# Reading a nanobody interface on a SUMF1/EgtB/PvdO family nonheme iron enzyme, edit by edit

The surface covered here is mostly loop, rich in aromatic residues, with a few charges among them. The target is a SUMF1/EgtB/PvdO family nonheme iron enzyme from Actinomycetota, and the binder is a nanobody. Its starting CDR1 lies along target Ala191 to Glu196 and reaches Phe206, Tyr207 and Arg218. CDR2 covers Phe34, Trp140 and the stretch from Phe206 to Phe211, while CDR3 meets Arg218, Leu221 and Phe224. Framework residues Tyr37, Trp47 and Trp102 add aromatic contacts.

Structures and outcomes alike are computed from models of the two proteins together; none of this is measured.

Target: MSGPASASGVDGVIHTEGMVFVPEGEFIMGSDWFDCESPVRKINIPDYWIDVHPVTHAEFFEYVIATGAPWVPDWPVDGPPPHLLASPVERVTWVEANSYAKWRGKRLPTEAEWEKAARGTDGRIWPWGNEFLETMANVWDSAKPMNRMTLPNGSTPGNLSPYGCVDMVGNVEEWVEDLSLPYPGSLASSASLGSECRVLRGGSWFYTNEFTRCSFRRGALPTFSGYELAGGPGFRCAKS

Starting binder: EVQLVESGGGLVQAGGSLRLSCVASGIKKFINYMAWYRQPPGNERDWVATILYDKAKYADSVKGRFTVSRDNAKNTLYLQMNSLEPEDTATYYCWDDGFDIWGQGTLVTVSS

In silico complex, binder last:
């Protein structure tokens, strides 16, 4: 076995470095803000680990070098620039994110796992509570400085979930495992969610605050990697 | 197959107005996150406006003058451009984020 498997579980030991534990239990999933987030329902999910922060450019570069995977769009010929090494990797497809996760001996979180990790069990709107505070996340608001890009993980210290996940909302939007399907009991038509699409969560620096709520969801093709002027998706991993 | 077709461009005097349309065909699922971009002659493509659901966001250079909207029943995205300036001269493109597709563009020329 070459390269990828050295990152996880091969020796029977569960490797959870850089991850937080989320205990088994119910949480409140969804909202009535947009029809694709409805209906609100209680979901019981097993315990799991999830990455403290999104995968960085530095971490993703290790994967690219080890496996010969394609260069991330916009990387210079020498790889990610030094100033981006601690920032979340962006402009990765779902296919690439899934392959990275497997290479680390992990997986993508499910949509429910991602949402519980971000909001806890009390149905809060953002990871820090029910009131948007512009200092808590890297998002697009008219009062923001002209530095419109991702920031290094942890640059907004208040962006911390009840379980200790960093930057669950804003900065980079994140792929999850799920196909972009309506929730059970939803009145949303399948035309607004695509069974050929995967789900993105959390919004990014390019989204206004209402699209960075824990319950916000949208779909994109698994080959989607964003556009230079608007950024693109990143991800974090989970493990059972 | 999803296709985007822009229309409504043309020649207009400064201070005038135009309304661009972007019609999506091939149907399925494409109207959640869409944007307008423009490419001035001899320059790179610039972001103009984005719409997600009923919420719109604009580049500073067009804020207050341009309005994006859409009609989901017709799978059509609109860009209403008011108080046009010569600097708005460009080919305007619509873009669907989720499917990563672009229209062919419609030219807007604003004369002084």
């Amino acid at each position: 076995m070459s390269g990828p498997a050295s990152a996880s579980g091969v020796d029977g030991v569960i490797h959870t470095e850089g991850m937080v534990f989320v205990p088994e239990g119910e949480f409140i999933m969804g909202s009535d803000w947009f029809d694709c987030e409805s209906p609100v329902r209680k979901i019981n999910i097993p315990d799991y680990w999830i990455d403290v922060h999104p995968v960085t450019h530095a971490e993703f570069f290790e994967y690219v070098i080890a496996t010969g995977a394609p260069w991330v769009p916009d990387w210079p010929v020498d790889g990610p620039p030094p100033h981006l090494l601690a920032s979340p990797v962006e402009r990765v497809t779902w296919v690439e994110a899934n392959s990275y996760a497997k290479w680390r001996g992990k997986r993508l979180p499910t949509e429910a796992e991602w949402e519980k990790a971000a909001r806890g069990t009390d149905g809060r709107i953002w990871p820090w509570g029910n009131e948007f505070l512009e200092t808590m996340a890297n998002v697009w608001d008219s009062a923001k400085p002209m530095n419109r890009m991702t920031l290094p993980n942890g640059s907004t210290p208040g962006n911390l979930s009840p379980y200790g996940c960093v930057d669950m909302v804003g900065n980079v939007e994140e792929w999850v495992e799920d196909l972009s399907l309506p929730y059970p009991g939803s009145l949303a038509s399948s035309a607004s969610l695509g069974s050929e699409c995967r789900v993105l969560r959390g919004g990014s620096w390019f989204y206004t605050n209402e699209f960075t709520r824990c319950s916000f969801r949208r779909g994109a093709l698994p080959t989607f990697s964003g556009y230079e002027l608007a950024g693109g998706p990143g991800f974090r991993c989970a493990k059972s | 197959e999803v296709q985007l077709v822009e229309s409504g461009g043309g020649l207009v005097q400064a201070g005038g107005s135009l309304r661009l349309s972007c019609v999506a065909s091939g149907i399925k699922k494409f109207i959640n996150y869409m944007a307008w971009y423009r490419q001035p002659p001899g320059n790179e493509r610039d972001w103009v406006a984005t719409i997600l659901y009923d919420k719109a966001k604009y580049a500073d250079s067009v804020k207050g003058r341009f309005t994006v909207s859409r009609d989901n029943a017709k799978n059509t995205l609109y860009l209403q451009m008011n108080s046009l300036e010569p600097e708005d001269t460009a080919t305007y493109y619509c873009w669907d984020d989720g499917f990563d597709i672009w229209g062919q563009g419609t030219l807007v020329t604003v004369s002084s």

Numbering runs sequentially along each chain, so it is not a standard antibody scheme. "The template" means the best-ranked design so far, and every variant is compared with it.

## p.Phe99Pro

This CDR3 replacement is predicted to be strongly deleterious, so the template stays as it is. In the template, binder Phe99 packs against target Leu221, one greasy side chain on another. With Pro99 the model finds no reliable placement for the loop residue. A likely reason is that proline lacks the broad aromatic ring that covers Leu221.

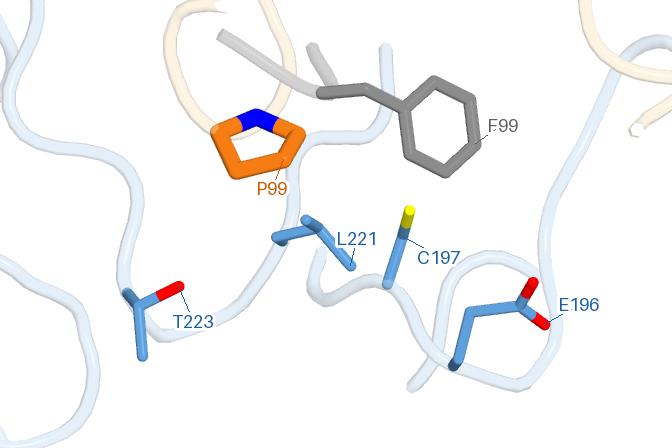
Close-up of p.Phe99Pro laid onto the earlier design's pose, with the old side chain gray, the new one orange and target residues Glu196, Cys197, Leu221 and Thr223 blue. These views use one predicted model apiece and draw its polar contacts as dashes; some don't hold up in repeat predictions, and the text doesn't count them.

## p.Tyr53Ile

Predicted binding is far weaker with this CDR2 replacement, and the template is kept. Binder Tyr53 sits against target Phe34, ring against ring. Isoleucine is still hydrophobic, but its modelled position can't be trusted. The inference is that Phe34 is better matched by an aromatic partner than by a smaller branched chain.

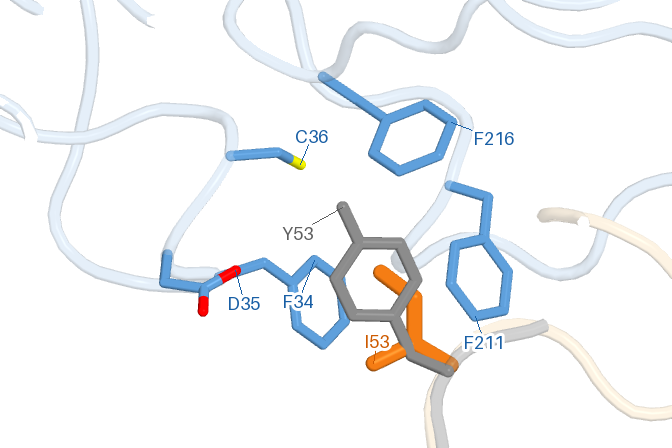
Close-up of p.Tyr53Ile with target residues Phe34, Asp35, Cys36, Phe211 and Phe216.

## p.Lys28Arg with p.Phe99Asn

Together, these replacements in CDR1 and CDR3 rank lower than the template, which is unchanged. Residue 28 is peripheral either way: Lys28 grazes target Ala191, and Arg28 grazes Leu193. At position 99, the firm packing of Phe99 on Leu221 shrinks to a marginal contact with Asn99. Neighbouring Lys29 also loses its packing on Ala191, Leu193 and Gly194. Asparagine is small and polar, probably a poor partner for leucine, though the pair doesn't show how much each edit contributes.

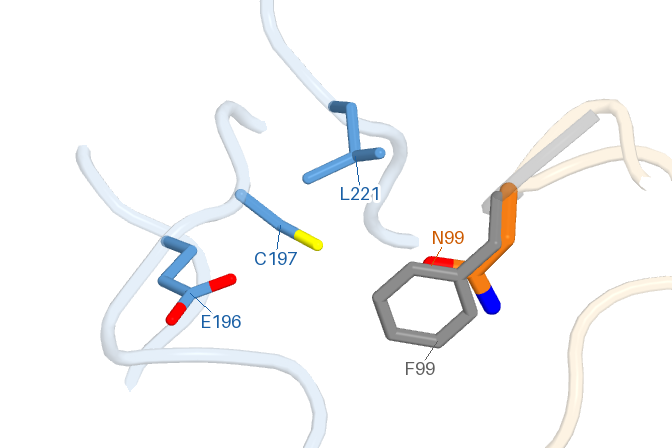
Close-up of p.Phe99Asn with target residues Glu196, Cys197 and Leu221.

## p.Phe30Lys with p.Tyr33Phe

This CDR1 pair is predicted to be deleterious, and the template carries on without it. Phe30 only skims target Ala191, whereas Lys30 packs on Ser192. Tyr33 touches Phe206, Tyr207 and Arg218; Phe33 keeps the two aromatic neighbours but loses Arg218. Contacts from Lys29, Lys57 and Trp95 also thin out, although Lys57 gains Thr208. Losing the polar tyrosine hydroxyl near Arg218 may matter, but this variant can't separate the two edits.

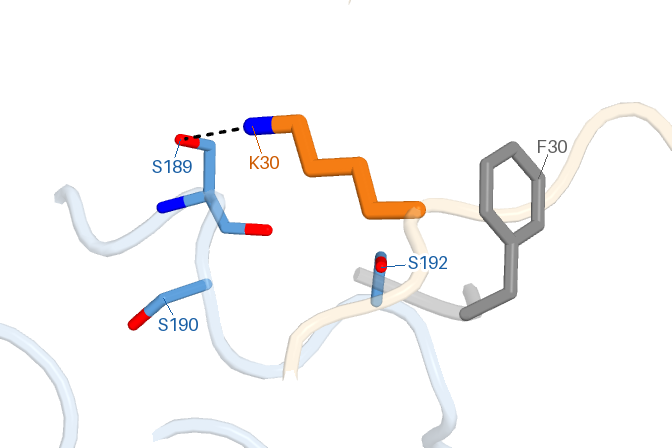
Close-up of p.Phe30Lys with target residues Ser189, Ser190 and Ser192.

## p.Tyr53Gly

Replacing the CDR2 tyrosine with glycine is predicted to be severely damaging, and the template does not change. Tyr53 again starts out packed on target Phe34. Glycine has no side chain to offer that ring, and the model gives no dependable pose for it. The simplest inference is that the lost aromatic surface is not made up elsewhere.

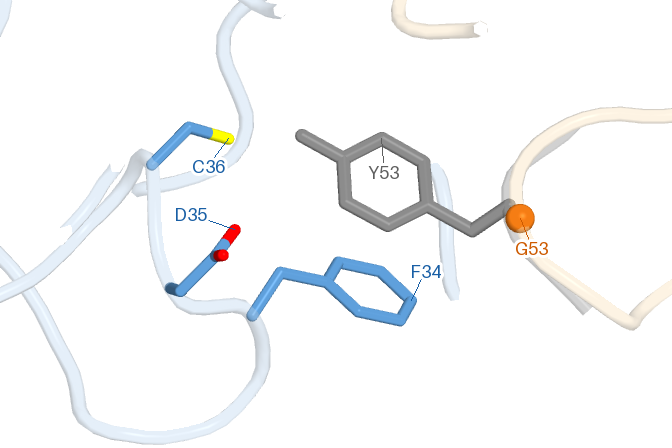
Close-up of p.Tyr53Gly laid onto the earlier design's pose, with target residues Phe34, Asp35 and Cys36.

## p.Asp100Glu

This CDR3 replacement is predicted to be beneficial, and Glu100 enters the template. Asp100 makes only a marginal contact with target Phe224. Glu100 packs on Phe224 properly, and its side chain hydrogen-bonds to the backbone of Ser225. The same negative charge on a longer arm plausibly explains the extra reach. The gain comes even though Lys29 loses its salt bridge with Glu196 and its packing on Leu193 and Gly194.

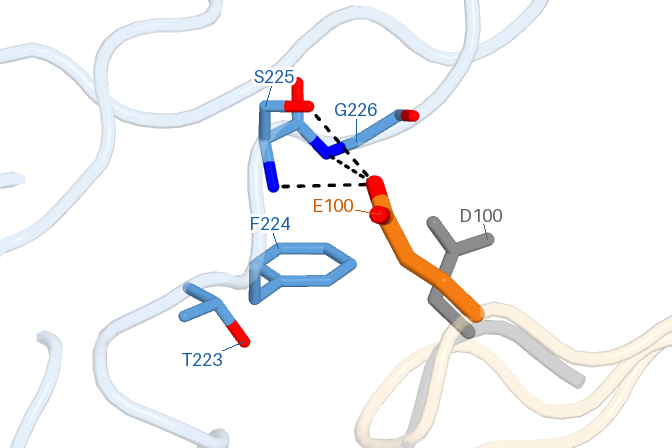
Close-up of p.Asp100Glu with target residues Thr223, Phe224, Ser225 and Gly226.

## p.Ile27Ser with p.Phe30Tyr

Made on the Glu100 template, this CDR1 pair ranks lower and is not carried forward. Ile27 has a slight contact with target Ala191, and Ser27 has no steady one. At position 30, a backbone-to-backbone hydrogen bond with Ala191 gives way to a glancing touch from Tyr30. Lys28 gains a salt bridge with Glu196, but Lys57 loses its packing on Phe206. Serine's smaller, polar side chain may suit the spot beside Ala191 less well, but the two edits are not separated.

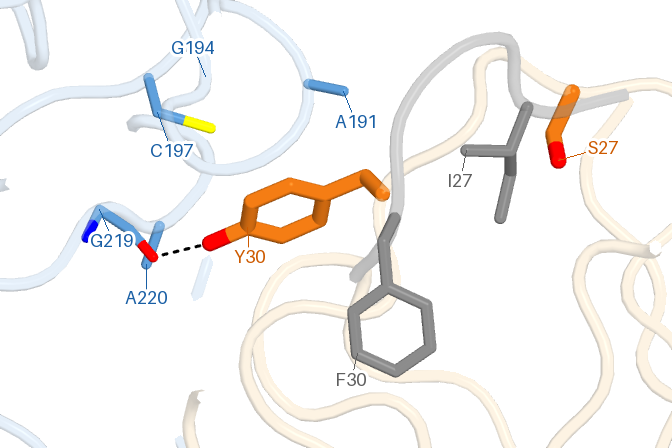
Close-up of p.Phe30Tyr and p.Ile27Ser with target residues Ala191, Gly194, Cys197, Gly219 and Ala220.

## p.Phe30Lys

On its own, this CDR1 replacement is predicted to be advantageous, and Lys30 joins Glu100 in the template. The backbone hydrogen bond between residue 30 and target Ala191 is kept. The new side chain adds a salt bridge with target Asp35, and that pairing of opposite charges is a reasonable explanation for the gain. The same replacement did not help alongside Phe33, which casts suspicion on Phe33, although the template has also changed since then.

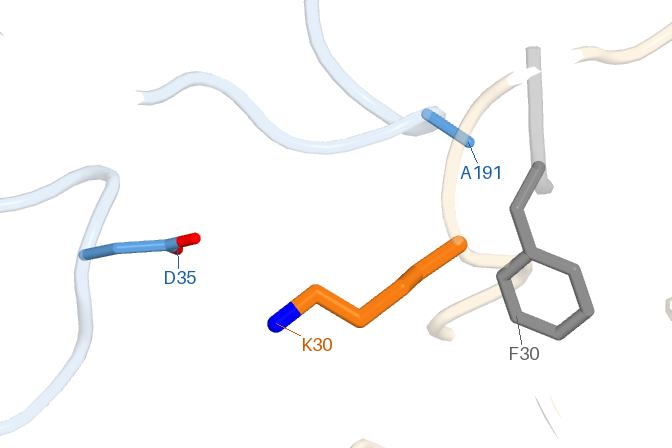
Close-up of p.Phe30Lys with target residues Asp35 and Ala191.

## p.Tyr53Gly on the Lys30/Glu100 template

Predicted binding is again much weaker, so Tyr53 stays. In this template the tyrosine packs on both Phe34 and Phe211 of the target, and glycine can replace neither contact. Its modelled placement is unreliable here too. The improvements elsewhere do not appear to compensate for the missing ring.

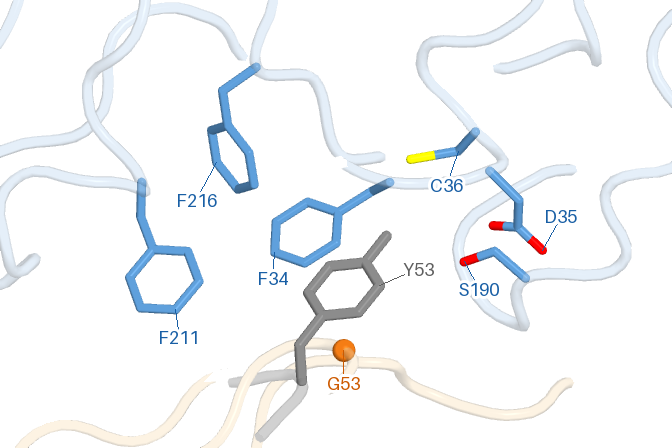
Close-up of p.Tyr53Gly with target residues Phe34, Asp35, Cys36, Ser190, Phe211 and Phe216.

## p.Ile27Trp

This CDR1 replacement is predicted to be highly damaging, and the template keeps Ile27. The small contact between Ile27 and target Ala191 disappears rather than growing. Other contacts go as well: Lys29 with Ser190, the Asn32 hydrogen bond to Ser190, and the Lys55 salt bridge with Glu210. Tryptophan is probably too bulky here, though the contacts alone don't prove it.

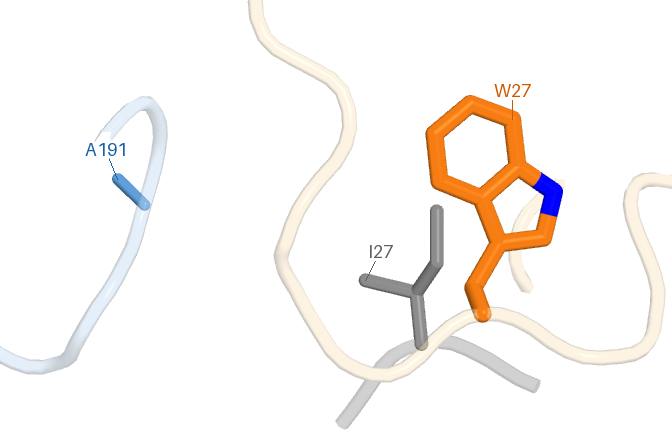
Close-up of p.Ile27Trp with target residue Ala191.

## p.Asn32Leu with p.Tyr33Ile

This CDR1 double replacement ranks far lower, and the template is retained. Asn32 hydrogen-bonds to target Ser190, while Tyr33 packs on Tyr207 and Arg218. Neither new residue has a trustworthy pose. Leucine's side chain cannot hydrogen-bond, and isoleucine has neither ring nor hydroxyl, so both changes are plausible culprits. The variant does not divide the blame.

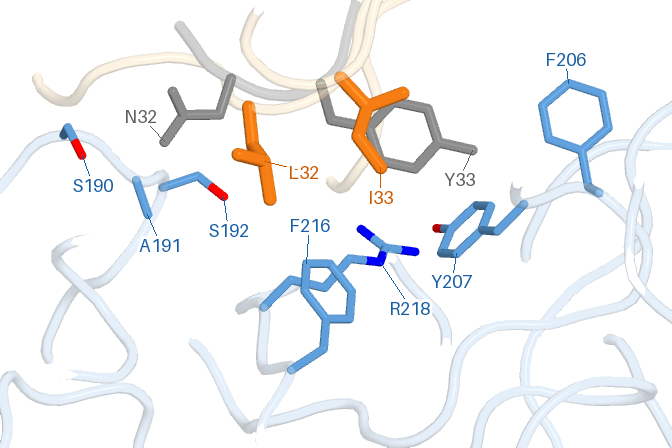
Close-up of p.Asn32Leu and p.Tyr33Ile with target residues Ser190, Ala191, Ser192, Phe206, Tyr207, Phe216 and Arg218.

## p.Asn32Leu with p.Tyr53Met

Pairing the CDR1 leucine with a CDR2 methionine is predicted to be strongly deleterious, and neither is kept. The Asn32 hydrogen bond to Ser190 is at stake again, along with the packing of Tyr53 on Phe34 and Phe211. Neither new side chain is placed with confidence. Methionine is long and hydrophobic but not aromatic, which may be why it fails to stand in for tyrosine; Leu32 could equally contribute.

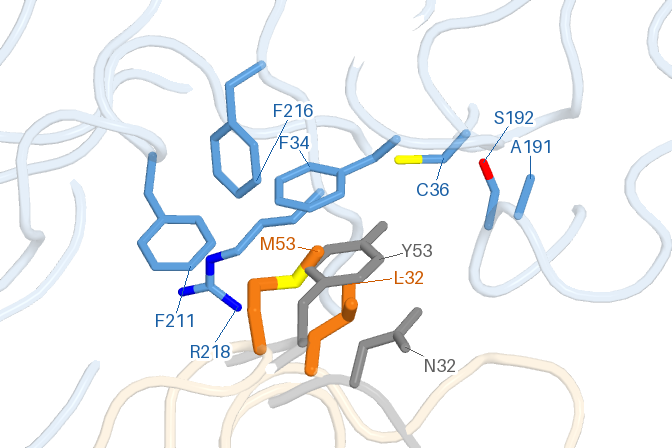
Close-up of p.Tyr53Met and p.Asn32Leu with target residues Phe34, Cys36, Ala191, Ser192, Phe211, Phe216 and Arg218.

## p.Leu52Met with p.Asp97Asn

This pair, one edit in CDR2 and one in CDR3, ranks higher, and both residues enter the template. Met52 keeps the same partners as Leu52, target Tyr207 and Phe211. Asp97 makes a salt bridge with Arg218; Asn97 instead uses its backbone to hydrogen-bond to Arg218, and still packs on Phe224. Tyr53 gains Phe216, while Lys29 and Asn32 lose Ser190 and Lys57 loses Thr208. The contacts don't clearly explain the gain, and neither edit can claim it alone.

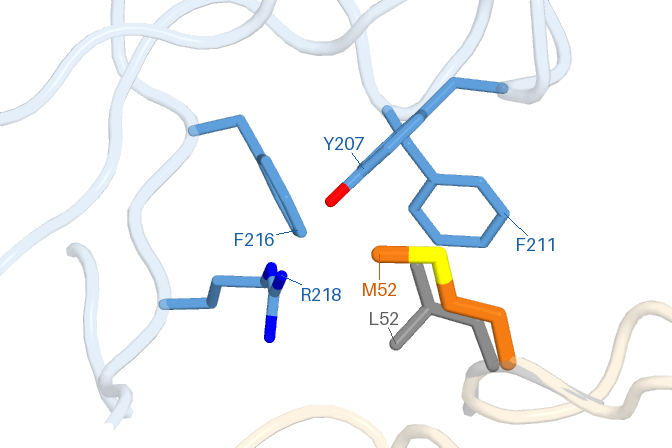
Close-up of p.Leu52Met with target residues Tyr207, Phe211, Phe216 and Arg218.

## p.Asn97Gln

Predicted binding is far weaker with this CDR3 replacement, so Asn97 remains. The backbone hydrogen bond to target Arg218 and the packing on Phe224 are lost, leaving Gln97 with a faint contact to Arg218. Trp95 gains Phe224 and Tyr227, but Tyr33 loses Tyr207, Tyr53 loses Phe216, and Glu100 loses a hydrogen bond to Ser225. Glutamine has the same amide on a longer chain, so the extra length is the likely problem.

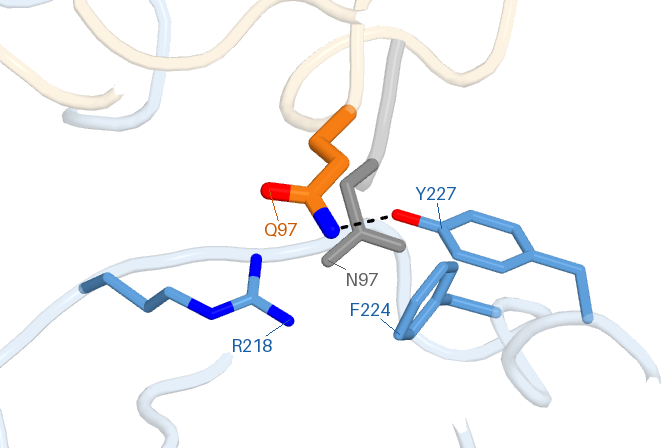
Close-up of p.Asn97Gln with target residues Arg218, Phe224 and Tyr227.

## The final design

The best-ranked design carries p.Phe30Lys, p.Leu52Met, p.Asp97Asn and p.Asp100Glu. It ranks far higher than the starting binder, and its modelled interface is confident.

Final binder: EVQLVESGGGLVQAGGSLRLSCVASGIKKKINYMAWYRQPPGNERDWVATIMYDKAKYADSVKGRFTVSRDNAKNTLYLQMNSLEPEDTATYYCWDNGFEIWGQGTLVTVSS

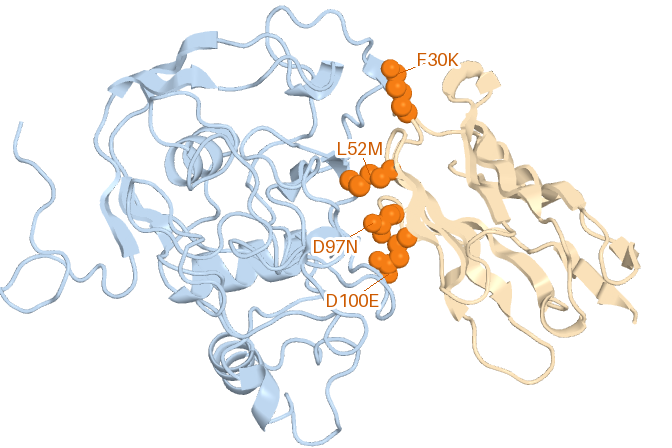
The whole final complex, with the target pale blue, the binder pale orange and the side chains that differ from the start shown as orange spheres.

## What this target wants from a binder

The predictions favor an aromatic residue at position 53, facing target Phe34, Phe211 and Phe216. Tyrosine holds there, while glycine and isoleucine fail badly, as does methionine paired with Leu32. Position 99 also favors phenylalanine against Leu221: proline is strongly disfavored, and asparagine does poorly alongside Arg28.

Near target Phe224 to Gly226, position 100 favors glutamate over the shorter aspartate. At position 97, asparagine is compatible with the best design and glutamine is not; whether asparagine beats aspartate is unresolved, because it arrived with Met52. Position 52 needs a hydrophobic side chain on Tyr207 and Phe211, with no clear verdict between leucine and methionine.

In CDR1, lysine at position 30 is favored by its single-edit test. Its salt bridge with Asp35 is not among the final design's contacts, though, so that explanation stays tentative. Keep Tyr33 near Tyr207 and Arg218, and Asn32 beside it, remembering that their replacements were tested only in pairs. Ile27 is best left alone: tryptophan is strongly disfavored, and serine ranks lower in company with Tyr30.

Above all, avoid trading away the aromatic contacts of CDR2 and CDR3, and don't assume that a longer or larger side chain will find more to hold.